# Fitting a nanobody to a DUF1353 protein

How does a binder grip a surface where charged and oily groups lie side by side? Our target, a DUF1353 domain-containing protein from a marine sediment metagenome, presents a helix bearing K92, E93, Q96, L97 and K100, near strands and loops bearing F26, V28, S88 and Y89. Covering the oily groups can pay, but burying a charge without a partner is costly.

Target sequence: MSSFTSPLIVKVLGKHKFELFRSFTFHVDSRYSKELIRVPKGFITDFASVPKAFWSIIPPYGKYTKAAVLHDYLYKYHGFVSGNQTISYTRKEADQLFLKAMEVLGVGRIKRWIMYQAVRRFGAKAWNK

Starting nanobody: QVQLVESGGGLVQAGGSLRLSCAASGITFSKYAMAWYRQDPGKQRALVARIASEGVTTYDDSVKGRFTISRDNAKNTVHLQMNSLKPEDTAVYYCNAFNPATLDNYWGQGTQVTVSS

A model of the two together, with the target as the first chain:
Amino acid sequence: MSSFTSPLIVKVLGKHKFELFRSFTFHVDSRYSKELIRVPKGFITDFASVPKAFWSIIPPYGKYTKAAVLHDYLYKYHGFVSGNQTISYTRKEADQLFLKAMEVLGVGRIKRWIMYQAVRRFGAKAWNK
Amino acid sequence: QVQLVESGGGLVQAGGSLRLSCAASGITFSKYAMAWYRQDPGKQRALVARIASEGVTTYDDSVKGRFTISRDNAKNTVHLQMNSLKPEDTAVYYCNAFNPATLDNYWGQGTQVTVSS
């Protein structure tokens, strides 16, 4: 069972630029262990990993904003920290996590599929930045 | 039922080699990132090497140049070739399978690697 643990609380730094005031975590549960994907306090997001042409489909705020923030985090660091170690992810894996996170947040199937395809096709520039 | 079965661990002298193998069943193997983790007593599991479903590899800095991860999607196996072994490599090694599209995450039971002086 997968879930987000806490609300998104941000400090507004400018137009479409936000700093996380508190961390949030995406839980990954398994039969053998829990895995936590944590986006830390202080992370600055501008949603650059989601192409602007698609922001009318997924606005910068709303029920799927945490999924977009998670995606930005993975795009910036190419992974996440678990304990004292960084777990490296590929761009495809980050995009798959984005799709799953949108599903957990209740984003409709068509909308999340369109967003997933958008980042698969147009995300490489943001990934390599 | 998902199973990850590790083999190839054991006792080896420093400077020697071991090849760890992990056989997966009950999953669509080509959809999973595969990895080897190690665990020291009282610590969390730490990534040693990871191979994505598309073949991209990642290594912990302490093993780069000595360890090689590989996968055989036809046989549903992942391998860790461990060369130039050091006593510091002594640990229990775990096979891991993770599907980022579904968040399914599975672990093997572990295999002991012991490197003596």
């Amino acid at each position: 069972m997968s879930s987000f643990t806490s609300p998104l609380i941000v400090k507004v730094l400018g137009k479409h630029k936000f700093e996380l005031f508190r961390s949030f975590t995406f839980h990954v549960d398994s039969r053998y262990s829990k895995e936590l994907i944590r986006v830390p306090k202080g992370f600055i997001t501008d949603f650059a990993s989601v192409p602007k042409a698609f922001w009318s489909i997924i606005p910068p705020y709303g029920k799927y904003t945490k999924a977009a923030v998670l995606h930005d985090y993975l795009y910036k660091y190419h992974g996440f920290v678990s304990g004292n170690q960084t777990i490296s992810y590929t761009r495809k894996e980050a995009d798959q996590l984005f799709l799953k996170a949108m599903e957990v947040l209740g984003v409709g199937r068509i909308k999340r599929w369109i967003m997933y395809q958008a980042v698969r096709r147009f995300g490489a520039k943001a990934w390599n930045k | 039922q998902v199973q990850l079965v590790e083999s190839g661990g054991g006792l080896v002298q420093a400077g020697g080699s071991l090849r760890l193998s992990c056989a997966a069943s009950g999953i669509t193997f080509s959809k999973y990132a595969m990895a080897w983790y190690r665990q020291d007593p009282g610590k969390q599991r730490a990534l040693v090497a990871r191979i994505a479903s598309e073949g991209v590899t990642t290594y912990d800095d302490s093993v780069k140049g000595r360890f090689t991860i590989s996968r055989d999607n036809a046989k549903n196996t992942v391998h860790l070739q461990m060369n130039s072994l050091k006593p510091e490599d002594t640990a229990v090694y775990y096979c891991n399978a993770f599907n980022p599209a579904t968040l399914d995450n599975y672990w093997g039971q572990g295999t002991q690697v012991t490197v003596s002086s």

Every structure and binding outcome here comes from computer prediction, with nothing measured. Numbering runs sequentially along each chain, without an antibody scheme. All mutations are in the nanobody, and each mutant is compared with the parent, the best design so far.

## CDR2 and the tip of CDR3

What is the net effect on binding of R50D with T58Y, both in CDR2? A predicted loss. In the parent, R50 forms a salt bridge with target E93, hydrogen-bonds to the backbone of target S88 and lies against target Y89, while T58 rests on S88. The mutant has no reliable pose. Aspartate would offer like charge to E93 and tyrosine adds bulk, but we cannot divide the blame.

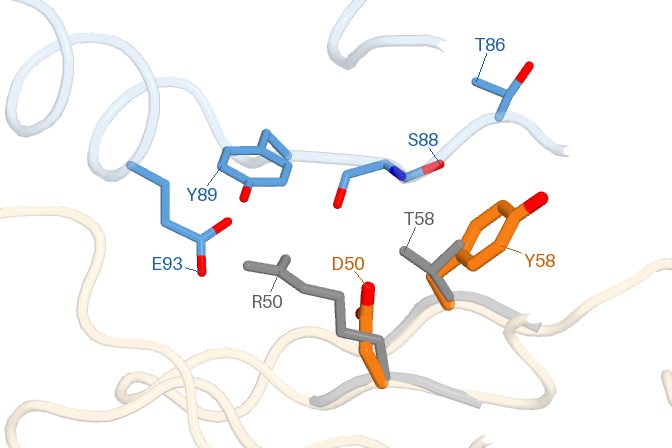
R50D and T58Y overlaid on the parent's pose near target S88, Y89 and E93, with old side chains gray, new ones orange and target residues blue. Here and below, any dashes link polar atoms that lie close in one sampled model; only those that persist from model to model count as bonds in the text.

Is T102S, in CDR3, harmful or helpful? Very helpful, the prediction says. Threonine and serine both just graze target K100. Elsewhere, framework L47 gains contact with target I87, and the nanobody's N105 loses its hydrogen bond to target E35. The contacts hardly explain so large a gain, though shedding a methyl group may let the loop settle. This mutant becomes the parent.

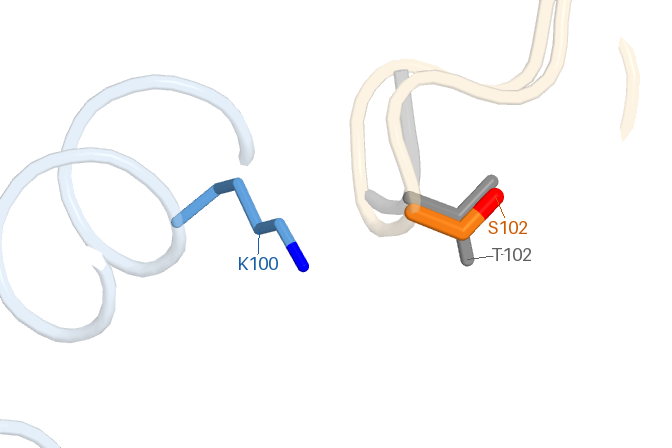
T102S beside target K100.

Before we order P100I with L103I, do these CDR3 mutations hurt? Yes, predicted binding suffers. P100 sits on target E93 and L97, and isoleucine extends that contact to Y89 and Q96. L103 covers target F26, V28 and K100, whereas I103 trades F26 for D29. Losing proline's rigidity or the aromatic neighbor could each be responsible.

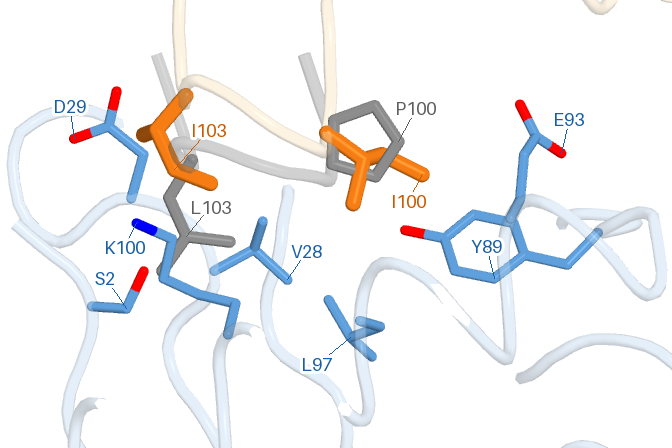
P100I and L103I among target V28, D29, Y89, E93, L97 and K100.

Does binding rise after A101H? No, it is predicted to fall steeply. A101 tucks its methyl group against Q96 on the target helix, and with histidine no dependable complex emerges. The ring is probably too large for so close an approach.

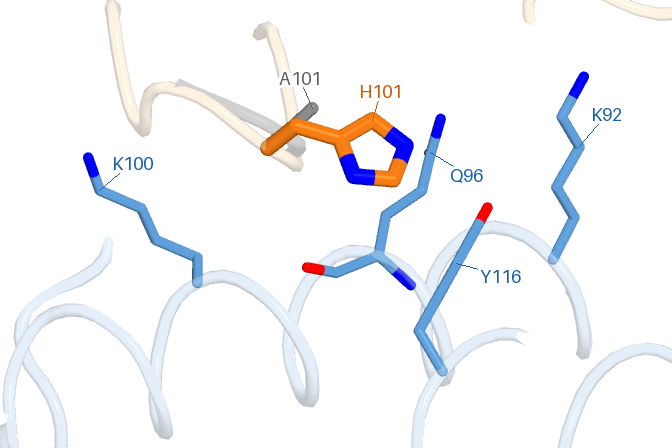
A101H overlaid on the parent's pose near target K92, Q96 and K100.

Does A101T with L103D reduce binding? Yes, sharply in the model, which cannot place the mutant with confidence. Threonine brings a branch to the spot against target Q96, and aspartate puts a charge where leucine covers target F26 and V28. Either could be disruptive.

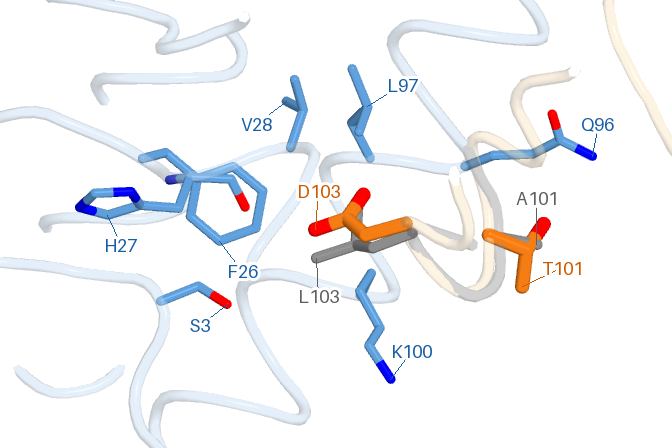
A101T and L103D overlaid on the parent's pose near target F26, V28, Q96 and K100.

What is the net effect of F98L, early in CDR3? A large predicted loss. F98 lies against target V28 and Y89, and the leucine mutant finds no convincing pose. Both side chains are oily, so the ring's reach and flat face seem to matter.

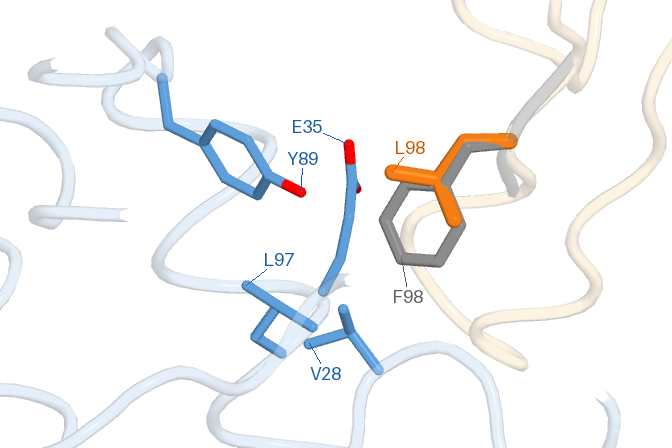
F98L overlaid on the parent's pose near target V28 and Y89.

## CDR2 and the body of CDR3

Is the CDR2 pair S53D and T58N harmful or helpful? Helpful, by prediction. Position 53 makes no consistent target contact before or after, N58 touches target S88 more lightly than threonine does, and framework L47 leaves target I87. These contacts do not explain the gain, and neither mutation can claim it alone. Both pass into the new parent, whose modelled CDR3 contacts also differ somewhat.

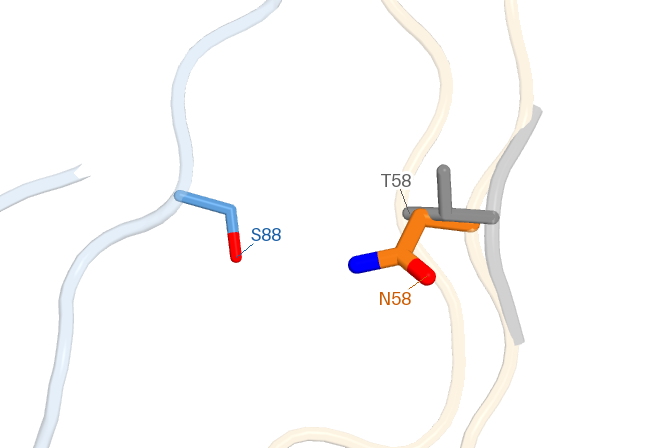
T58N beside target S88, with the old binder overlaid on the new pose.

Before we order P100I by itself, does it hurt? Yes, modelled binding suffers badly. In this parent, P100 rests on target Y89 and E93, and its backbone hydrogen-bonds to Y89. Isoleucine adds target Q96 and L97 but loses that bond. Touching more residues is no guarantee of a better fit, and proline may be holding the loop in a useful shape.

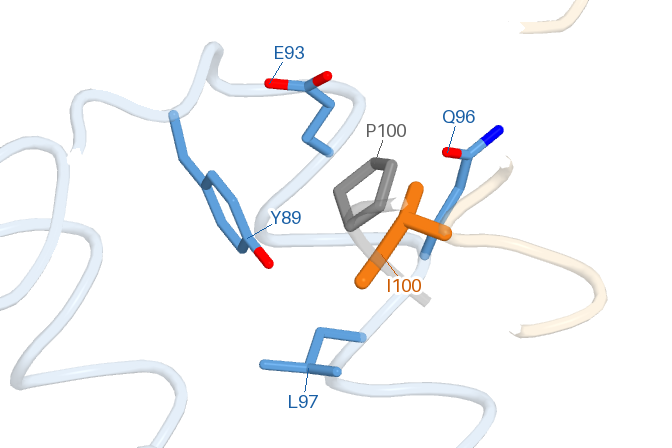
P100I against target Y89, E93, Q96 and L97.

Does binding rise after L103K? No, the computed binding falls a long way. Here L103 nestles among target F26, V28, E35 and I37, pairing backbone to backbone with E35. The lysine mutant has no trustworthy pose. Despite the nearby acid, this largely oily patch seems a poor home for a charge.

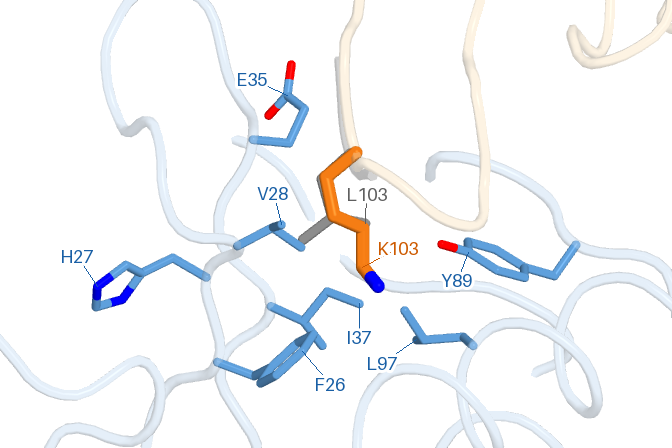
L103K overlaid on the parent's pose near target F26, V28, E35 and I37.

## CDR3 beside target K34 and E35

Does N105W reduce binding? Yes, it is predicted to. N105 touches target E35 and hydrogen-bonds to it. Tryptophan spreads over target V28, S30, S33 and E35 and gains a backbone hydrogen bond to S30, but drops the bond to E35. The broader contact apparently fails to make up for a compact polar fit.

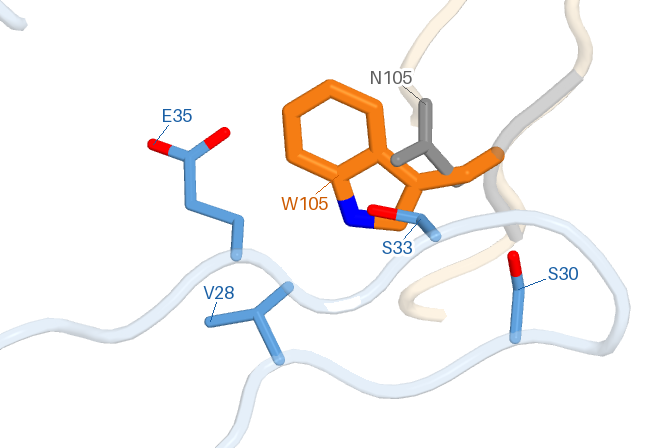
N105W near target V28, S30, S33 and E35, with the old binder overlaid on the new pose.

What is the net effect of S102R with N105V? A heavy predicted loss, with the pose left uncertain. The backbone of S102 hydrogen-bonds to target K34, so arginine would bring positive charge near a lysine. Valine's side chain cannot replace the bond from N105 to target E35. Both are plausible causes.

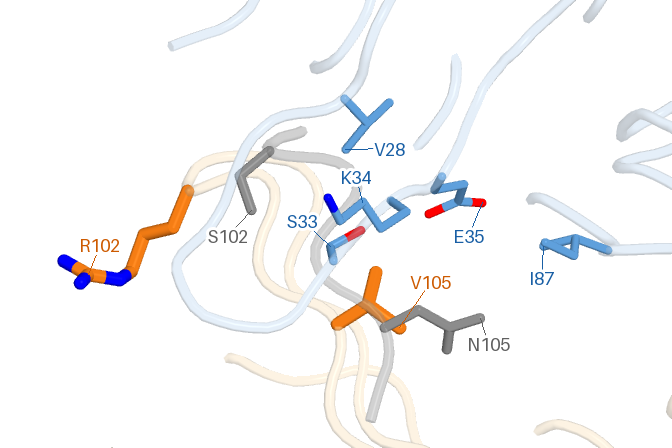
S102R and N105V near target S33, K34 and E35.

Is N105H harmful or helpful? Very harmful, according to the model. Histidine keeps the hydrogen bond to target E35 but loses asparagine's snug contact with it. That scarcely accounts for the size of the drop, but it suggests that the bond alone is insufficient and that shape also counts.

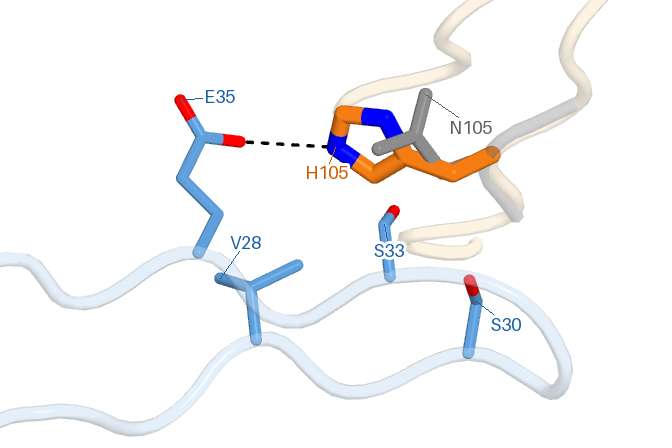
N105H near target S33 and E35, with the old binder overlaid on the new pose.

## Around target S88

Before we order R50L, does it hurt? Yes, predicted binding suffers severely, and no credible pose remains. Leucine can supply neither arginine's salt bridge to target E93 nor its hydrogen bond to the target S88 backbone. With R50 now changed alone, we have good reason to think its long, positive side chain anchors CDR2.

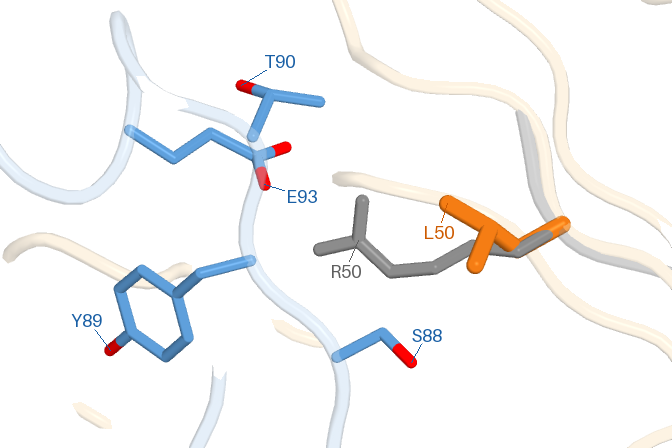
R50L overlaid on the parent's pose near target S88, Y89 and E93.

Does binding rise after N58L with D104G? No, it falls sharply in the prediction, and the nanobody shifts on the target. L58 presses on target S88, which asparagine only brushes. In CDR3, D104 forms a salt bridge with target K34, while glycine keeps no regular contact. The lost charge pair or a looser loop could explain this, but the leucine may contribute too.

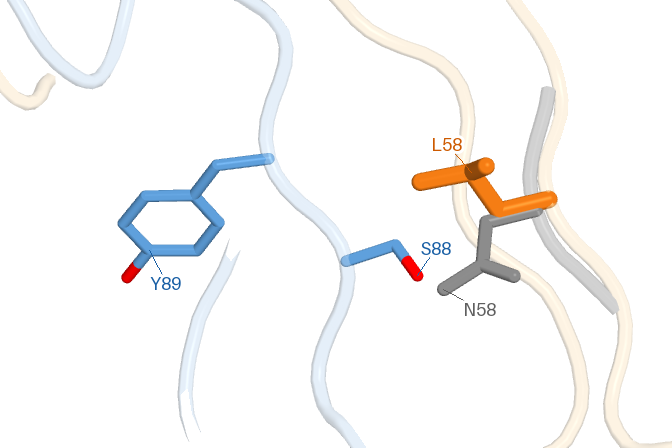
N58L near target S88 and Y89, with the old binder overlaid on the new pose.

## The loops along the target helix

Does N99L, in CDR3, reduce binding? No, it increases predicted binding. N99 has no persistent target contact, and leucine only skims target Q96. Elsewhere, framework Y37 gains a hydrogen bond to target E35, and the nanobody's F98 gains contact with target V28. The benefit is therefore probably indirect, through how the loop sits. This mutant becomes the parent.

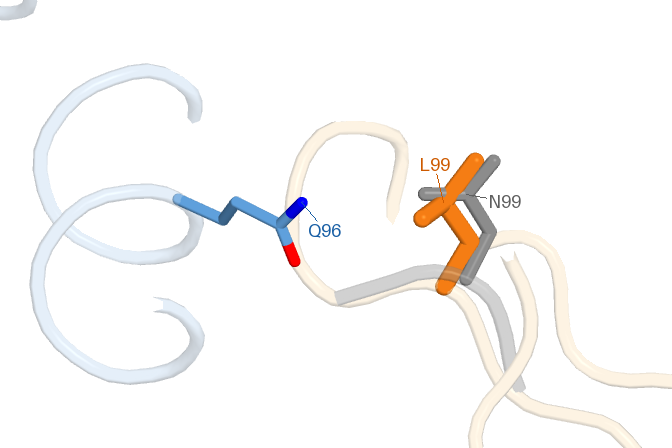
N99L beside target Q96, with the old binder overlaid on the new pose.

What is the net effect of P100K? A large computed loss. P100 now fits against target E93, Q96 and L97, and the lysine mutant cannot be placed reliably. Lysine might seem a natural partner for E93, but like isoleucine it gives up the compact ring that restrains the backbone.

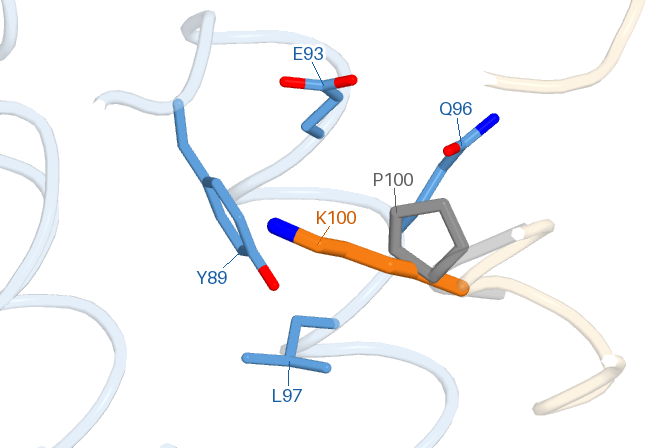
P100K overlaid on the parent's pose near target Y89, E93, Q96 and L97.

Is S102V harmful or helpful? Strongly harmful, in the model. Both residues barely reach target K100, though framework R45 loses contact with target Y32. Valine branches close to the backbone, as threonine does, and both fare much worse than serine. That points to loop geometry, since the local contacts reveal little.

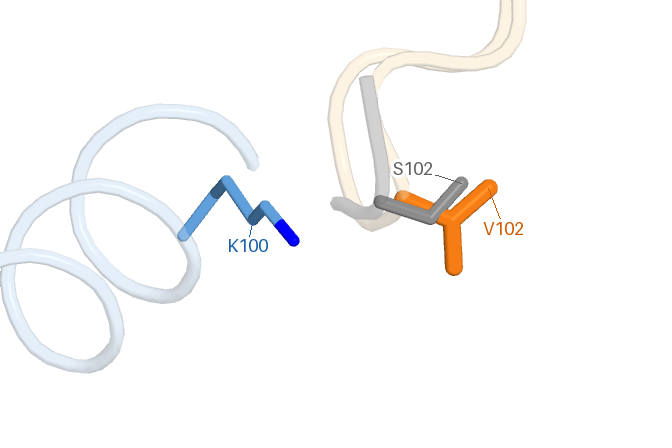
S102V beside target K100.

Before we order V56P with L103I, do they hurt? Yes, predicted binding suffers greatly. In CDR2, proline keeps valine's contact with target T90, and N58 gains a hydrogen bond to the backbone of target T86. I103 keeps target K100 but loses F26, as in the earlier isoleucine mutant. That repetition casts suspicion on L103I, although it is never tested alone and proline may strain CDR2.

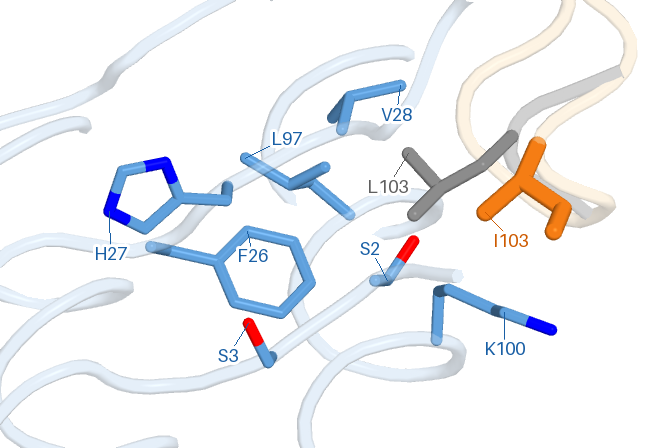
L103I near target F26, V28, L97 and K100.

## The whole interface

The best design carries S53D, T58N, N99L and T102S. It has a confidently modelled interface and is predicted to bind far better than the starting nanobody.

Final nanobody: QVQLVESGGGLVQAGGSLRLSCAASGITFSKYAMAWYRQDPGKQRALVARIADEGVTNYDDSVKGRFTISRDNAKNTVHLQMNSLKPEDTAVYYCNAFLPASLDNYWGQGTQVTVSS

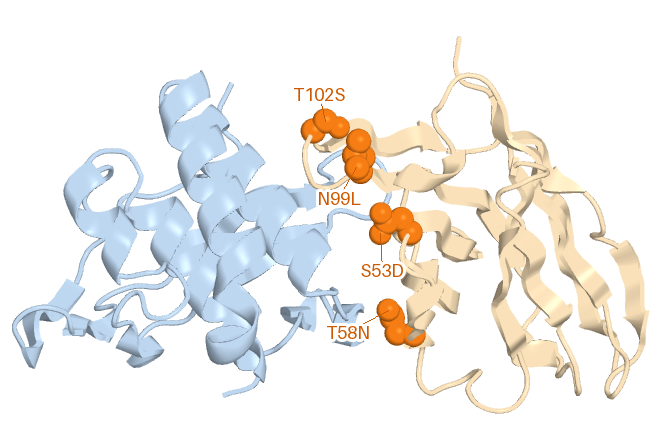
The final complex, with the target pale blue, the nanobody pale orange and side chains that differ from the start as orange spheres.

What does this target want? In CDR2, the predictions favor arginine at 50, reaching target E93 and the S88 backbone, with polar neighbors. In the final model, D53 pairs with target K92, though it also lies near the like-charged E93. E54 hydrogen-bonds to target T90, and N58 to the S88 backbone. The framework contributes untested contacts, with Y37 bonding to target E35, R45 and W107 meeting target Y32, and L47 and D60 bonding to target Q85.

In CDR3, the predictions favor an aromatic ring at 98 against target V28, leucine at 99, and compact proline and alanine at 100 and 101 against the helix. They prefer small, unbranched serine at 102, leucine at 103 over target F26, and asparagine at 105 near target D29 or E35. They argue against removing the positive charge at 50, replacing the proline, branching at 102, placing charge at 103, and putting bulky rings at 101 or 105, even where a larger side chain touches more of the target.